Predicted binding of minibinder variants to a DUF1033 family protein

The minibinder covers a mixed surface of the target, a DUF1033 family protein, in which aromatic side chains from one loop lie close to acidic residues, and a strand edge and a short helical stretch complete the site. The binder meets this surface mainly with its third and fourth helices. Everything reported here, structures and binding effects alike, is computed; none of these proteins has been made or tested in the laboratory.

Target sequence: MYEVITIRTEYEGWWLFDDLWDYVTELNRFSTLEETEIYYNEQLNKLRKKFKNELVGKYNIHAFYNNCELIYCEDCDDDIQIFHSLIVFKDKQVITMEL
Starting binder sequence: SELERRWAEEIVALLERILGSGKPDVPEGFEELSKILKRRAKEAETNLFKYLYKKLMKESRGASDEEVIKVFEFILRGLEKALQ

Folding the sequences together gives this model.
Amino acid sequence: MYEVITIRTEYEGWWLFDDLWDYVTELNRFSTLEETEIYYNEQLNKLRKKFKNELVGKYNIHAFYNNCELIYCEDCDDDIQIFHSLIVFKDKQVITMEL
Amino acid sequence: SELERRWAEEIVALLERILGSGKPDVPEGFEELSKILKRRAKEAETNLFKYLYKKLMKESRGASDEEVIKVFEFILRGLEKALQ
Repeated sequence: MYEVITIRTEYEGWWLFDDLWDYVTELNRFSTLEETEIYYNEQLNKLRKKFKNELVGKYNIHAFYNNCELIYCEDCDDDIQIFHSLIVFKDKQVITMEL
Repeated sequence: SELERRWAEEIVALLERILGSGKPDVPEGFEELSKILKRRAKEAETNLFKYLYKKLMKESRGASDEEVIKVFEFILRGLEKALQ
């Protein structure tokens, strides 16, 4: 079973902290890699249209952001950038999409 | 970056030392960890250290030593996984 998720977090999605499932904003499941790849590419295009900035990190995970989407951290006395990261799982294990 | 990887390794080493003792000195461990995280949060280009510092401070406020140890373990597990 393949899961394609988008998470909205205060960290880049490739860090894969255990709390990431609490921050899922979009989730779709597929039984085949082919369906998963089609949806993944559609989601990449959608996110590239919605967000101005894009980073790529470990596992070829893409993190998207707009500079103005920030959250204030009182303890830091600073802002934290909000990221929207696209992550793919197979049987609950992160996988690398080669697109 | 390589520098951010080294800083993550630094934090892992600290947490392994704190948690590896038979009786962790939680107040001292918290002070050491918070100081490093606060510093790296200002220096790093990644949000990682700001996020970890915020999580540590928020979840440790008013918390028992046992609850703070769980925060230490959360940070350690996350960083170990990321460094693999």

In the starting model, the binder's helix 3 carries most of the contacts. Tyr51 packs on Glu10, Tyr11 and Phe17 of the target and hydrogen-bonds to Asp19, while Leu48 and Leu52 add hydrophobic contact around Trp15 and Phe17. Farther along the target, binder Tyr53 and Met57 reach Asp75, and Lys50 forms a salt bridge with Asp78. From helix 4, Phe74 packs on Phe17 and Asp19, Arg77 and Lys81 pair with Asp18, and Ala82 rests on Trp15. This design is the initial parent sequence, and each variant below is compared with the parent sequence current at that point.

One variant combines the mutations Asn47Tyr, Tyr51Trp and Lys58Arg, all in helix 3. It matches the parent sequence in silico, and the parent is retained. Asn47 packs on target Ile80, Gln81 and Phe83 and its side chain hydrogen-bonds to the backbone of Gln81; Tyr47 keeps the packing but loses the hydrogen bond. Trp51 still covers Glu10, Tyr11 and Phe17 without the bond to Asp19. Residue 58 makes only marginal contact with Asp75 either way. Retained aromatic packing at position 51 may offset the lost polar contacts.

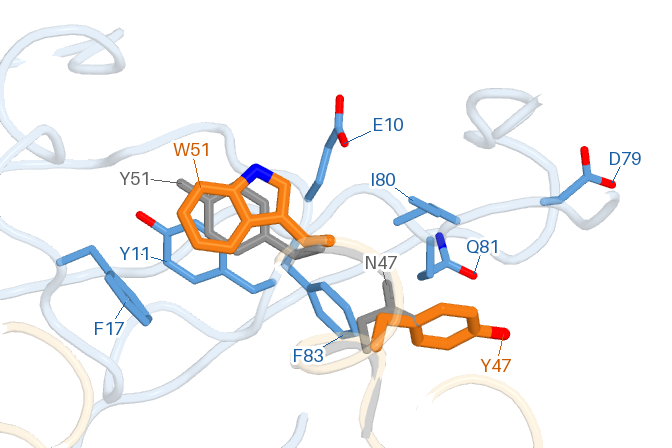
Close-up of Asn47Tyr and Tyr51Trp, with the old side chains in gray, the new ones in orange and target residues including Tyr11, Phe17 and Phe83 in blue. These views use one predicted model apiece and draw its polar contacts as dashes; some don't hold up in repeat predictions, and the text doesn't count them.

The mutations Tyr51Glu, in helix 3, and Ala82Val, in helix 4, are paired in the following variant. It underperforms the parent sequence in silico by a large margin, so neither is carried forward. The parent's Tyr51 sits among Glu10, Tyr11, Phe17 and Asp19 of the target, and Ala82 packs on Trp15 while its backbone hydrogen-bonds to Lys58. With both changes, the model no longer yields a docked arrangement that can be trusted, so there are no new contacts to compare. A likely contributor is the negative charge that Glu51 would bring beside Glu10 and Asp19, although the share of Ala82Val is unknown.

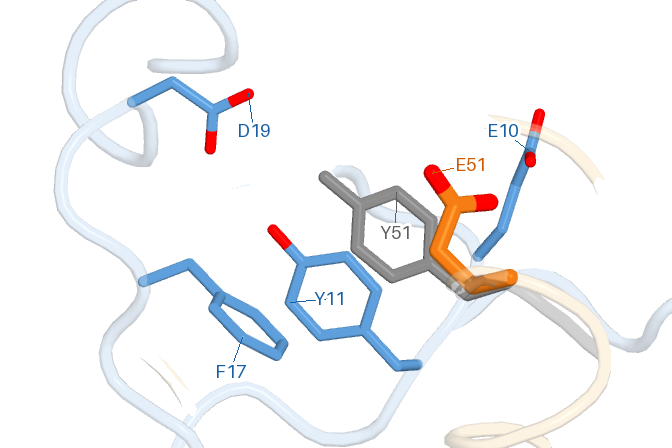
Close-up of Tyr51Glu with target residues Glu10, Tyr11, Phe17 and Asp19.

Ala13Glu in helix 1, together with Tyr51His and Met57Ile in helix 3, defines another variant. In silico it underperforms the parent sequence clearly, and the parent stands. Position 13 has no stable contact with the target before or after the change, and Ile57 packs on Asp75 just as Met57 does. The visible difference is at position 51: His51 packs on Glu10 and Tyr11 and gains a hydrogen bond to Glu10, but gives up Phe17 and the bond to Asp19. The smaller ring plausibly covers less of the aromatic patch than tyrosine, though the three mutations are not separated.

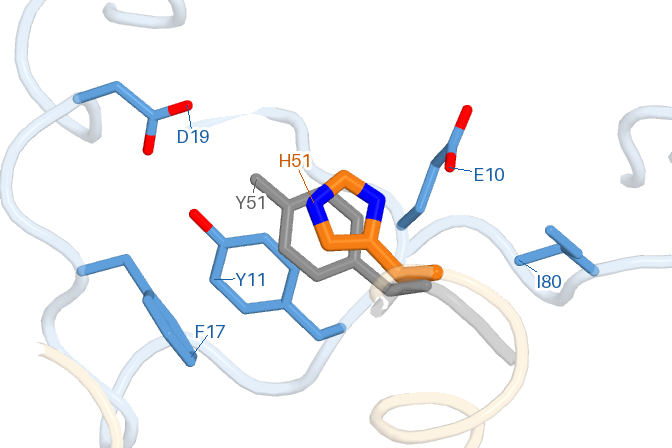
Close-up of Tyr51His with target residues Glu10, Tyr11, Phe17, Asp19 and Ile80.

The C-terminal end of the binder changes in the variant with Ile75Leu and Ala82Gln in helix 4 and Gln84Glu in the loop that follows. This combination underperforms the parent sequence in silico, by a plain margin, and is not kept. Leu75 grazes Phe17 much as Ile75 does. Gln82 retains the packing on Trp15 and the backbone hydrogen bond to Lys58, and its side chain adds a hydrogen bond to the backbone of Trp14. At position 84, the backbone hydrogen bond to Lys58 gives way to slight contact with the same residue. Leu79 also comes to pack on Trp15. With contacts both gained and lost, the model does not account for the decline.

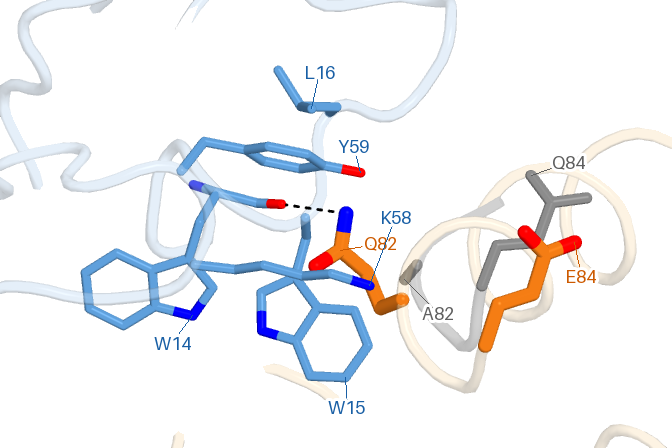
Close-up of Ala82Gln and Gln84Glu with target residues Trp14, Trp15, Leu16, Lys58 and Tyr59.

Next come Tyr51Asn in helix 3 and Ile75Trp in helix 4. The pair underperforms the parent sequence in silico by a wide margin, leaving the parent in place. Tyr51 supplies broad packing and the hydrogen bond to Asp19, whereas Ile75 only touches the edge of Phe17. The predicted complex loses its definition when both residues change. Asparagine is small and has no aromatic ring to lay against Tyr11 and Phe17, which may be part of the cause; the bulky Trp75 may be another.

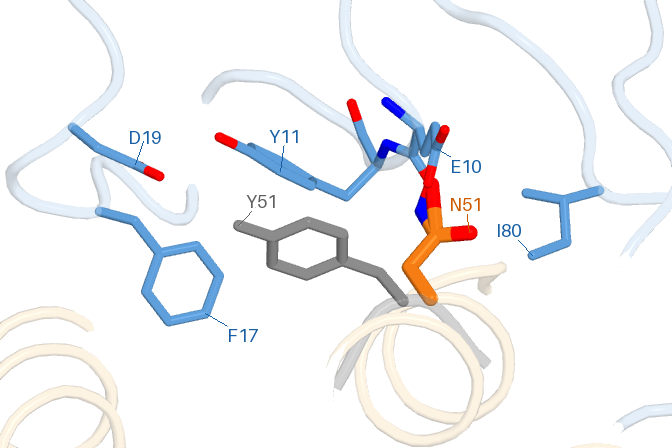
Close-up of Tyr51Asn with target residues Glu10, Tyr11, Phe17, Asp19 and Ile80.

Arg61His, in the loop between helices 3 and 4, is tested with Phe74Ala and Ala82Leu in helix 4. The triple variant falls far below the parent sequence in silico, and all three mutations are dropped. In the parent, Arg61 forms a salt bridge with Asp75, Phe74 packs on Phe17 and Asp19, and Ala82 lies on Trp15. No reliable binding arrangement emerges for the variant. Removing the large Phe74 side chain probably costs hydrophobic contact, but the combination cannot show which mutation matters most.

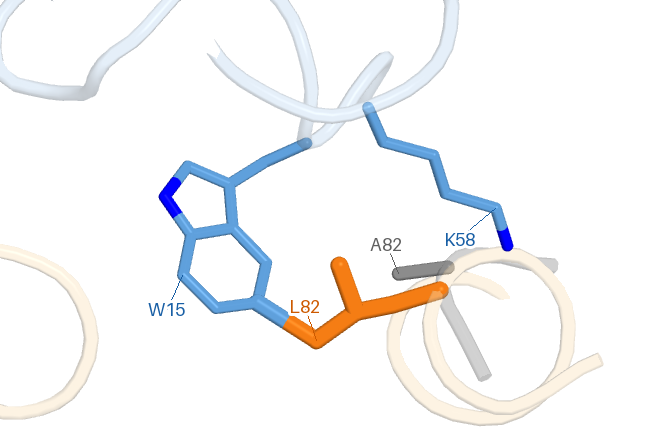
Close-up of Ala82Leu with target residues Trp15 and Lys58.

A further variant carries Thr46Arg at the start of helix 3, Met57Leu within that helix and Arg77Phe in helix 4. It performs on a par with the parent sequence in silico, so the parent remains. Arg46 replaces threonine's hydrogen bond to Glu12 with packing and a salt bridge. Leu57 still packs on Asp75. Phe77, by contrast, has no stable target contact, and the salt bridge from Arg77 to Asp18 disappears. Leu79 gains packing on Trp15 as Tyr53 loses Cys76. One salt bridge gained and another lost could roughly cancel.

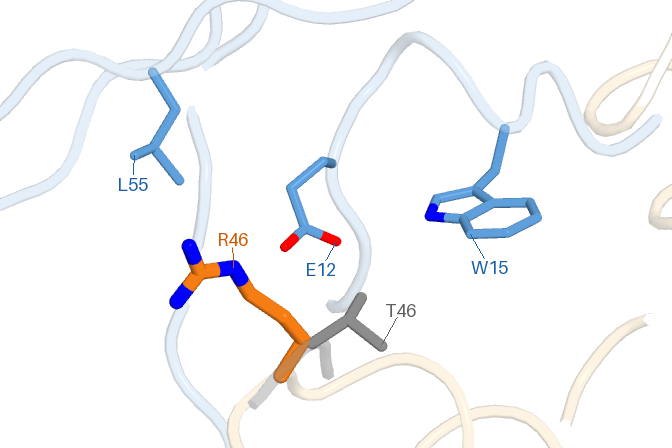
Close-up of Thr46Arg with target residues Glu12, Trp15 and Leu55.

Two helix 3 residues change in the variant with Tyr51Leu and Lys58His. In silico it underperforms the parent sequence heavily and is set aside. Lys58 has only marginal contact with Asp75 in the parent, while Tyr51 is deeply involved with Glu10, Tyr11, Phe17 and Asp19. The variant has no dependable docked model. Leucine is hydrophobic but lacks both the aromatic ring and the hydroxyl group of tyrosine, so hydrophobicity alone may not be enough at position 51; the effect of His58 remains unresolved.

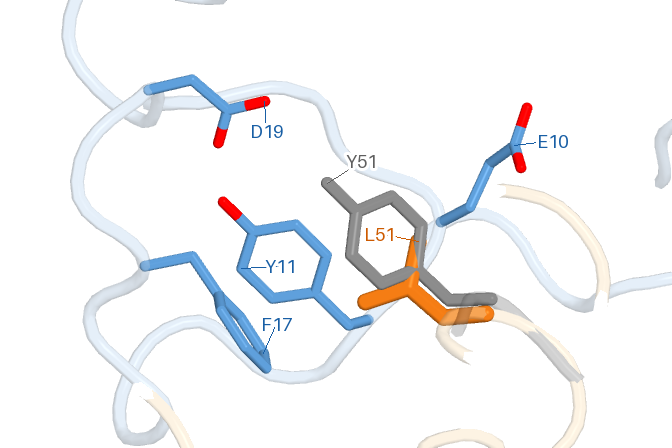
Close-up of Tyr51Leu with target residues Glu10, Tyr11, Phe17 and Asp19.

Phenylalanine is introduced twice in the variant with Arg61Phe and Ala82Phe. The result is level with the parent sequence in silico, and the parent is unchanged. Phe61 makes no stable contact, so the salt bridge from Arg61 to Asp75 is lost, yet binder Lys58 takes up a salt bridge with the same aspartate. Phe82 packs on Trp14, Trp15 and Lys58 and keeps the backbone hydrogen bond to Lys58. Leu79 adds contact with Trp15, and Tyr53 loses Cys76. The added aromatic contact and the replacement salt bridge may compensate for losing Arg61.

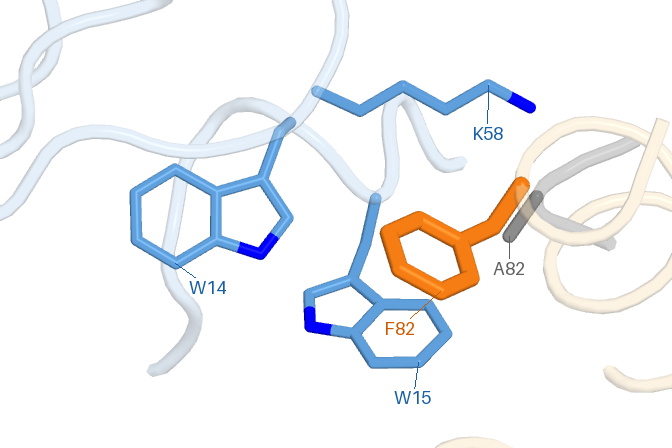
Close-up of Ala82Phe with target residues Trp14, Trp15 and Lys58.

Thr46Tyr, Lys54Leu and Ile75Met are combined in the variant that follows. It underperforms the parent sequence in silico, plainly though not drastically, and the parent continues. Tyr46 packs on Glu12 but no longer hydrogen-bonds to it. Lys54, in helix 3, packs on Glu10 and Cys73 and forms a salt bridge with Glu10; Leu54 shifts to packing on Cys73 and Ile80. Met75 lacks even the faint contact that Ile75 has with Phe17. Losing the positive charge opposite Glu10 is a reasonable partial explanation, with the other two mutations as possible contributors.

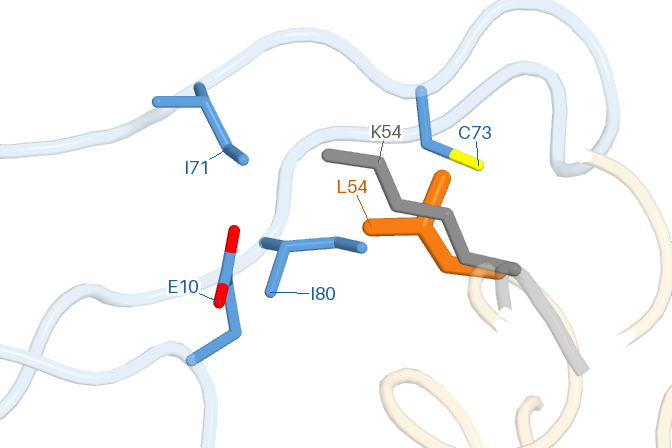
Close-up of Lys54Leu with target residues Glu10, Ile71, Cys73 and Ile80.

The variant pairing Ala82Gln with Gln84Val alters the end of helix 4 and the loop beyond it. It is equivalent to the parent sequence in silico and does not replace it. Gln82 packs on Trp15 and its side chain hydrogen-bonds to the backbone of Trp14, but the backbone hydrogen bond from position 82 to Lys58 is gone. Val84 has no stable contact, so the second backbone hydrogen bond to Lys58 is also missing. Leu79 gains Trp15, and Tyr53 loses Cys76. The new polar contact and the extra packing may balance the losses.

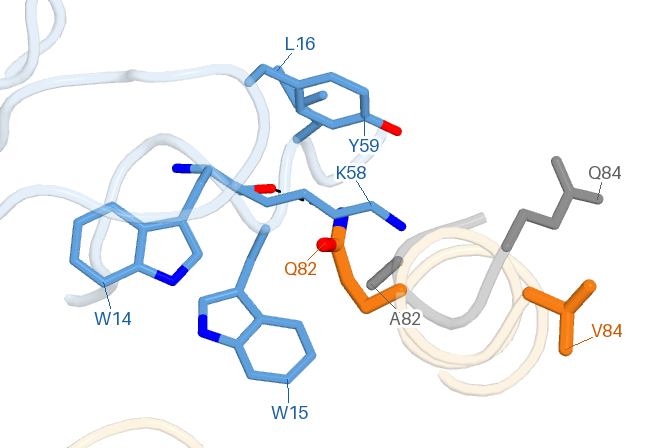
Close-up of Ala82Gln and Gln84Val with target residues Trp14, Trp15, Leu16, Lys58 and Tyr59.

Both mutations in the next variant, Phe74Ile and Lys81Glu, lie in helix 4. Together they underperform the parent sequence in silico by a large margin and are discarded. Ile74 loses the stable packing that Phe74 has on Phe17 and Asp19. Lys81 pairs with Asp18 and hydrogen-bonds to the backbone of Leu16, whereas Glu81 only skims Leu16 and Lys58. The neighboring salt bridge from Arg77 to Asp18 is lost as well. Placing a negative charge near Asp18 is likely unfavorable, although the loss of the phenylalanine ring may weigh as much.

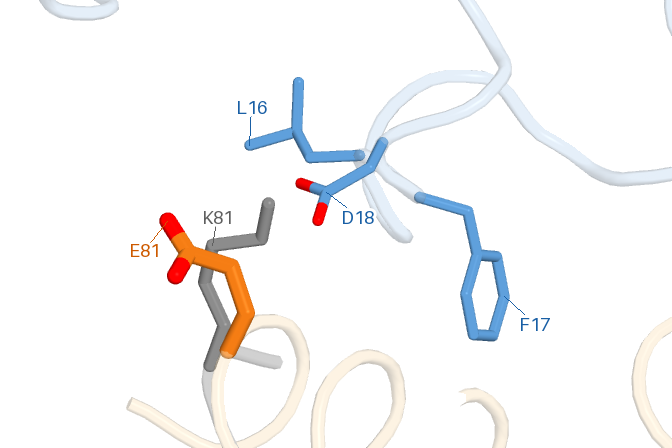
Close-up of Lys81Glu with target residues Leu16, Phe17 and Asp18.

Tyr51His and Lys54Asn, close together in helix 3, make up another variant. It underperforms the parent sequence in silico to a plain degree, and neither mutation is adopted. His51 packs on Glu10 and Tyr11 and hydrogen-bonds to Glu10, but lacks tyrosine's contacts with Phe17 and Asp19. Asn54 packs on Cys73 and Ile80, without the salt bridge to Glu10 that Lys54 provides. The uncharged asparagine cannot replace that ionic contact, which may add to the cost of a smaller ring at position 51.

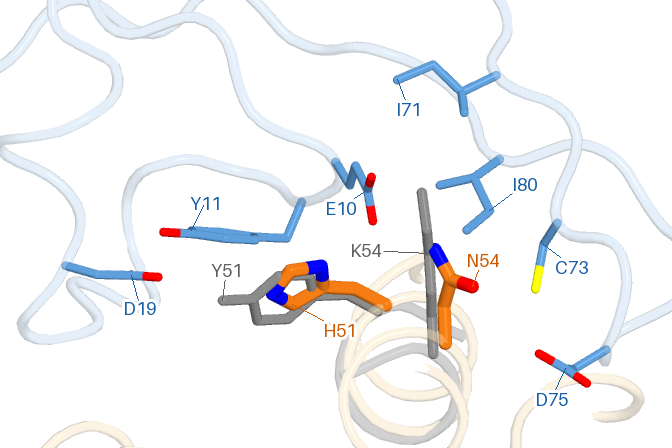
Close-up of Tyr51His and Lys54Asn with target residues Glu10, Tyr11, Asp19, Ile71, Cys73, Asp75 and Ile80.

Tyr51Gln in helix 3 is joined by Lys81His in helix 4. This variant underperforms the parent sequence in silico by a large margin, and the parent persists. Gln51 still packs on Glu10 and Tyr11 but misses Phe17 and the hydrogen bond to Asp19. At position 81, histidine has neither the salt bridge to Asp18 nor the side-chain hydrogen bond to the backbone of Leu16, and its own backbone hydrogen-bonds to Lys58 instead. Loss of an aromatic ring and of a paired charge together offers a plausible explanation, without dividing the effect between them.

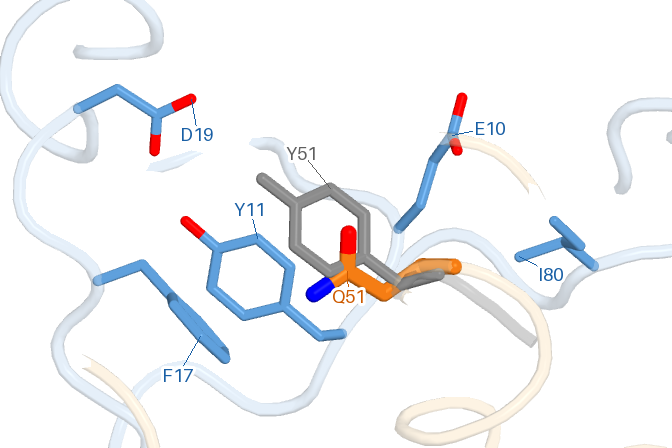
Close-up of Tyr51Gln with target residues Glu10, Tyr11, Phe17, Asp19 and Ile80.

Leu52Arg and Tyr53Met in helix 3 are tested along with Ile75Gln in helix 4. The variant is far weaker than the parent sequence in silico, and none of its mutations is retained. Leu52 packs on Phe17 in the parent, and Tyr53 packs on Asp75 and Cys76; Ile75 contributes only a light touch on Phe17. The model gives no trustworthy placement of the altered binder. Putting a charged arginine where leucine meets Phe17 may be unfavorable, but the other substitutions are just as untested on their own.

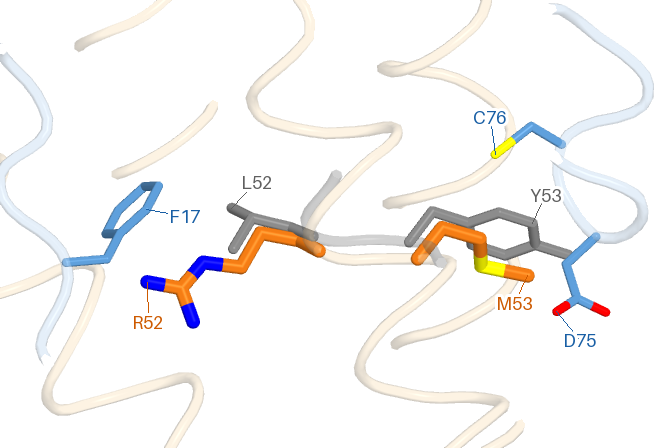
Close-up of Tyr53Met and Leu52Arg with target residues Phe17, Asp75 and Cys76.

Leu48Trp and Met57Arg, both in helix 3, form the next combination. It outperforms the parent sequence in silico by a plain margin and becomes the new parent. Trp48 packs on Trp15 and Phe17, the same two residues that Leu48 contacts. Arg57 keeps the packing on Asp75 and adds a salt bridge. Elsewhere, Tyr51 gains a hydrogen bond to Tyr23, while Thr46 loses its bond to Glu12 and Tyr53 loses Cys76. The opposite charges of Arg57 and Asp75 may help, but the larger aromatic residue at position 48 could equally be responsible.

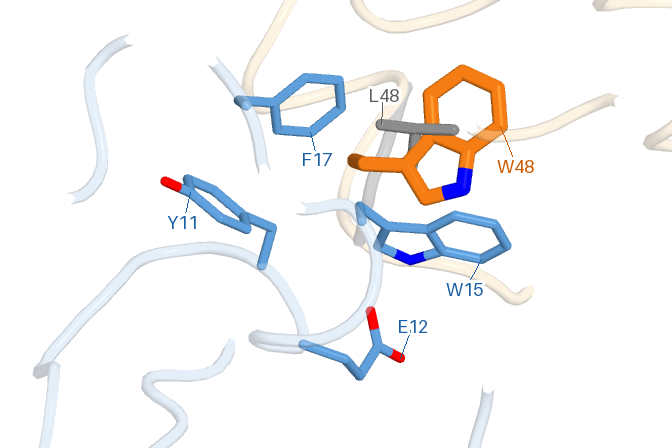
Close-up of Leu48Trp with target residues Tyr11, Glu12, Trp15 and Phe17.

On this updated parent, Lys58Arg in helix 3 and Gln84Glu in the C-terminal loop are introduced together. The variant is neutral relative to the parent sequence in silico and is not carried forward. Lys58 has no stable contact in the new parent; Arg58 forms a salt bridge with Asp75, but Arg61 loses its own. Glu84 gives up the backbone hydrogen bond to Lys58 for slight contact with Lys58 and Tyr59. Exchanging one positive partner of Asp75 for another may explain why little changes.

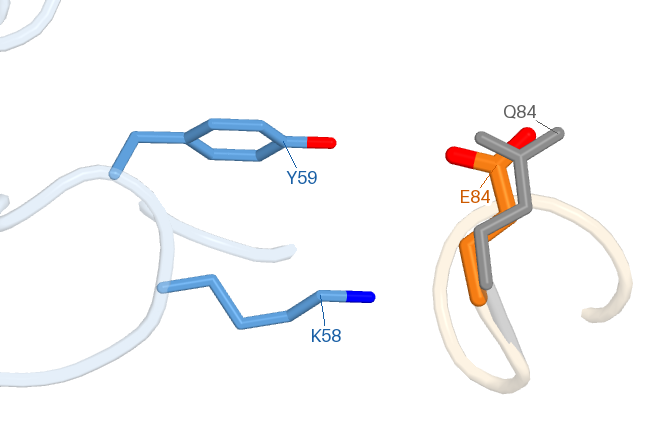
Close-up of Gln84Glu with target residues Lys58 and Tyr59.

Lys23Glu, in a loop, accompanies Trp48Gln and Arg57Met in helix 3, the last restoring the starting residue at position 57. The variant outperforms the parent sequence in silico by a large margin, and all three mutations are carried forward. Residue 23 has no stable target contact in either form. Gln48 packs on Trp15 but not Phe17, and Met57 keeps its packing on Asp75 without arginine's salt bridge. Nearby, Thr46 comes to pack on Glu12 and Trp15, and the side chain of Asn47 gains a hydrogen bond to the backbone of Glu10. In return, Asn47 loses Ile80, Lys50 loses its packing on Asp78, and Tyr51 loses its bond to Tyr23. The smaller Gln48 may leave room for these neighbors, but the contacts do not fully explain so large a gain.

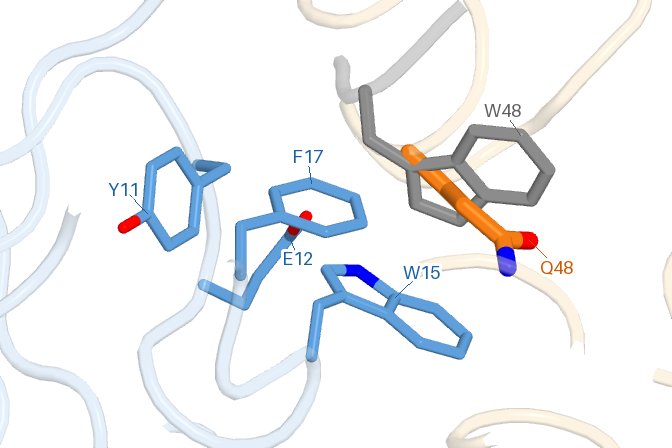
Close-up of Trp48Gln with target residues Tyr11, Glu12, Trp15 and Phe17.

Tyr51Glu and Tyr53His replace two helix 3 tyrosines in the following variant. It underperforms the parent sequence in silico by a large margin, and the parent is kept. Tyr51 now packs on Asp19 as well as Glu10, Tyr11 and Phe17, and still hydrogen-bonds to Asp19; Tyr53 packs on Asp75 and Cys76. Once both are replaced, the model offers no credible interface. A negative residue 51 close to Glu10 and Asp19 is a probable liability, while the contribution of His53 cannot be isolated.

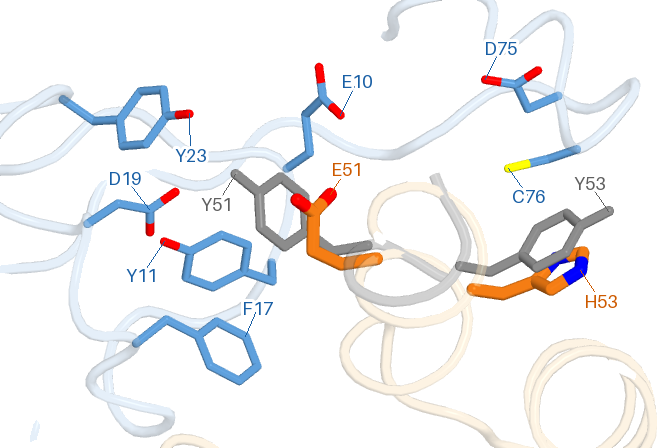
Close-up of Tyr51Glu and Tyr53His with target residues Glu10, Tyr11, Phe17, Asp19, Tyr23, Asp75 and Cys76.

The best design is therefore the variant with Lys23Glu, Trp48Gln and Arg57Met. It differs from the starting sequence only by Lys23Glu and Leu48Gln, and it outperforms that sequence in silico by a large margin, with a confidently predicted interface.

Final binder sequence: SELERRWAEEIVALLERILGSGEPDVPEGFEELSKILKRRAKEAETNQFKYLYKKLMKESRGASDEEVIKVFEFILRGLEKALQ

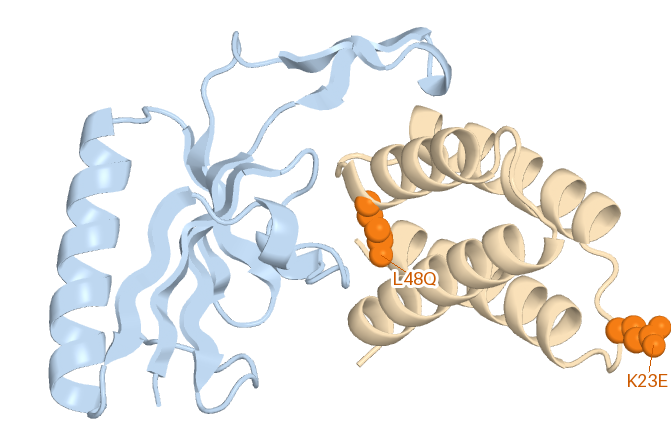
The whole final complex, with the target in pale blue, the binder in pale orange and the side chains that differ from the start as orange spheres.

Taken together, the predictions favor a binder that sets an aromatic residue at position 51 against target Glu10, Tyr11 and Phe17. Tyrosine also reaches Asp19; tryptophan is tolerated in company, histidine accompanies plain losses, and leucine, asparagine, glutamine and glutamate accompany large ones. Every one of these changes comes with another mutation, so the pattern is suggestive rather than proven. Phe74, Leu52 and Tyr53 are also best kept, since the variants that alter them do much worse, though always in combination.

Around this aromatic center, the predictions favor positive side chains facing the target's acidic residues: Lys54 toward Glu10, Lys81 toward Asp18 and Lys50 toward Asp78. Negative charge at positions 51 and 81 is best avoided. Not every salt bridge appears essential, since variants without Arg77 or Arg61 can hold level, and Arg57 gives way to methionine in the best design. Position 48, facing Trp15, accepts leucine, tryptophan or glutamine, with glutamine in the best design. Position 82, also on Trp15, tolerates glutamine or phenylalanine in some combinations. Lys23Glu lies away from the interface, and its share of the final gain remains open.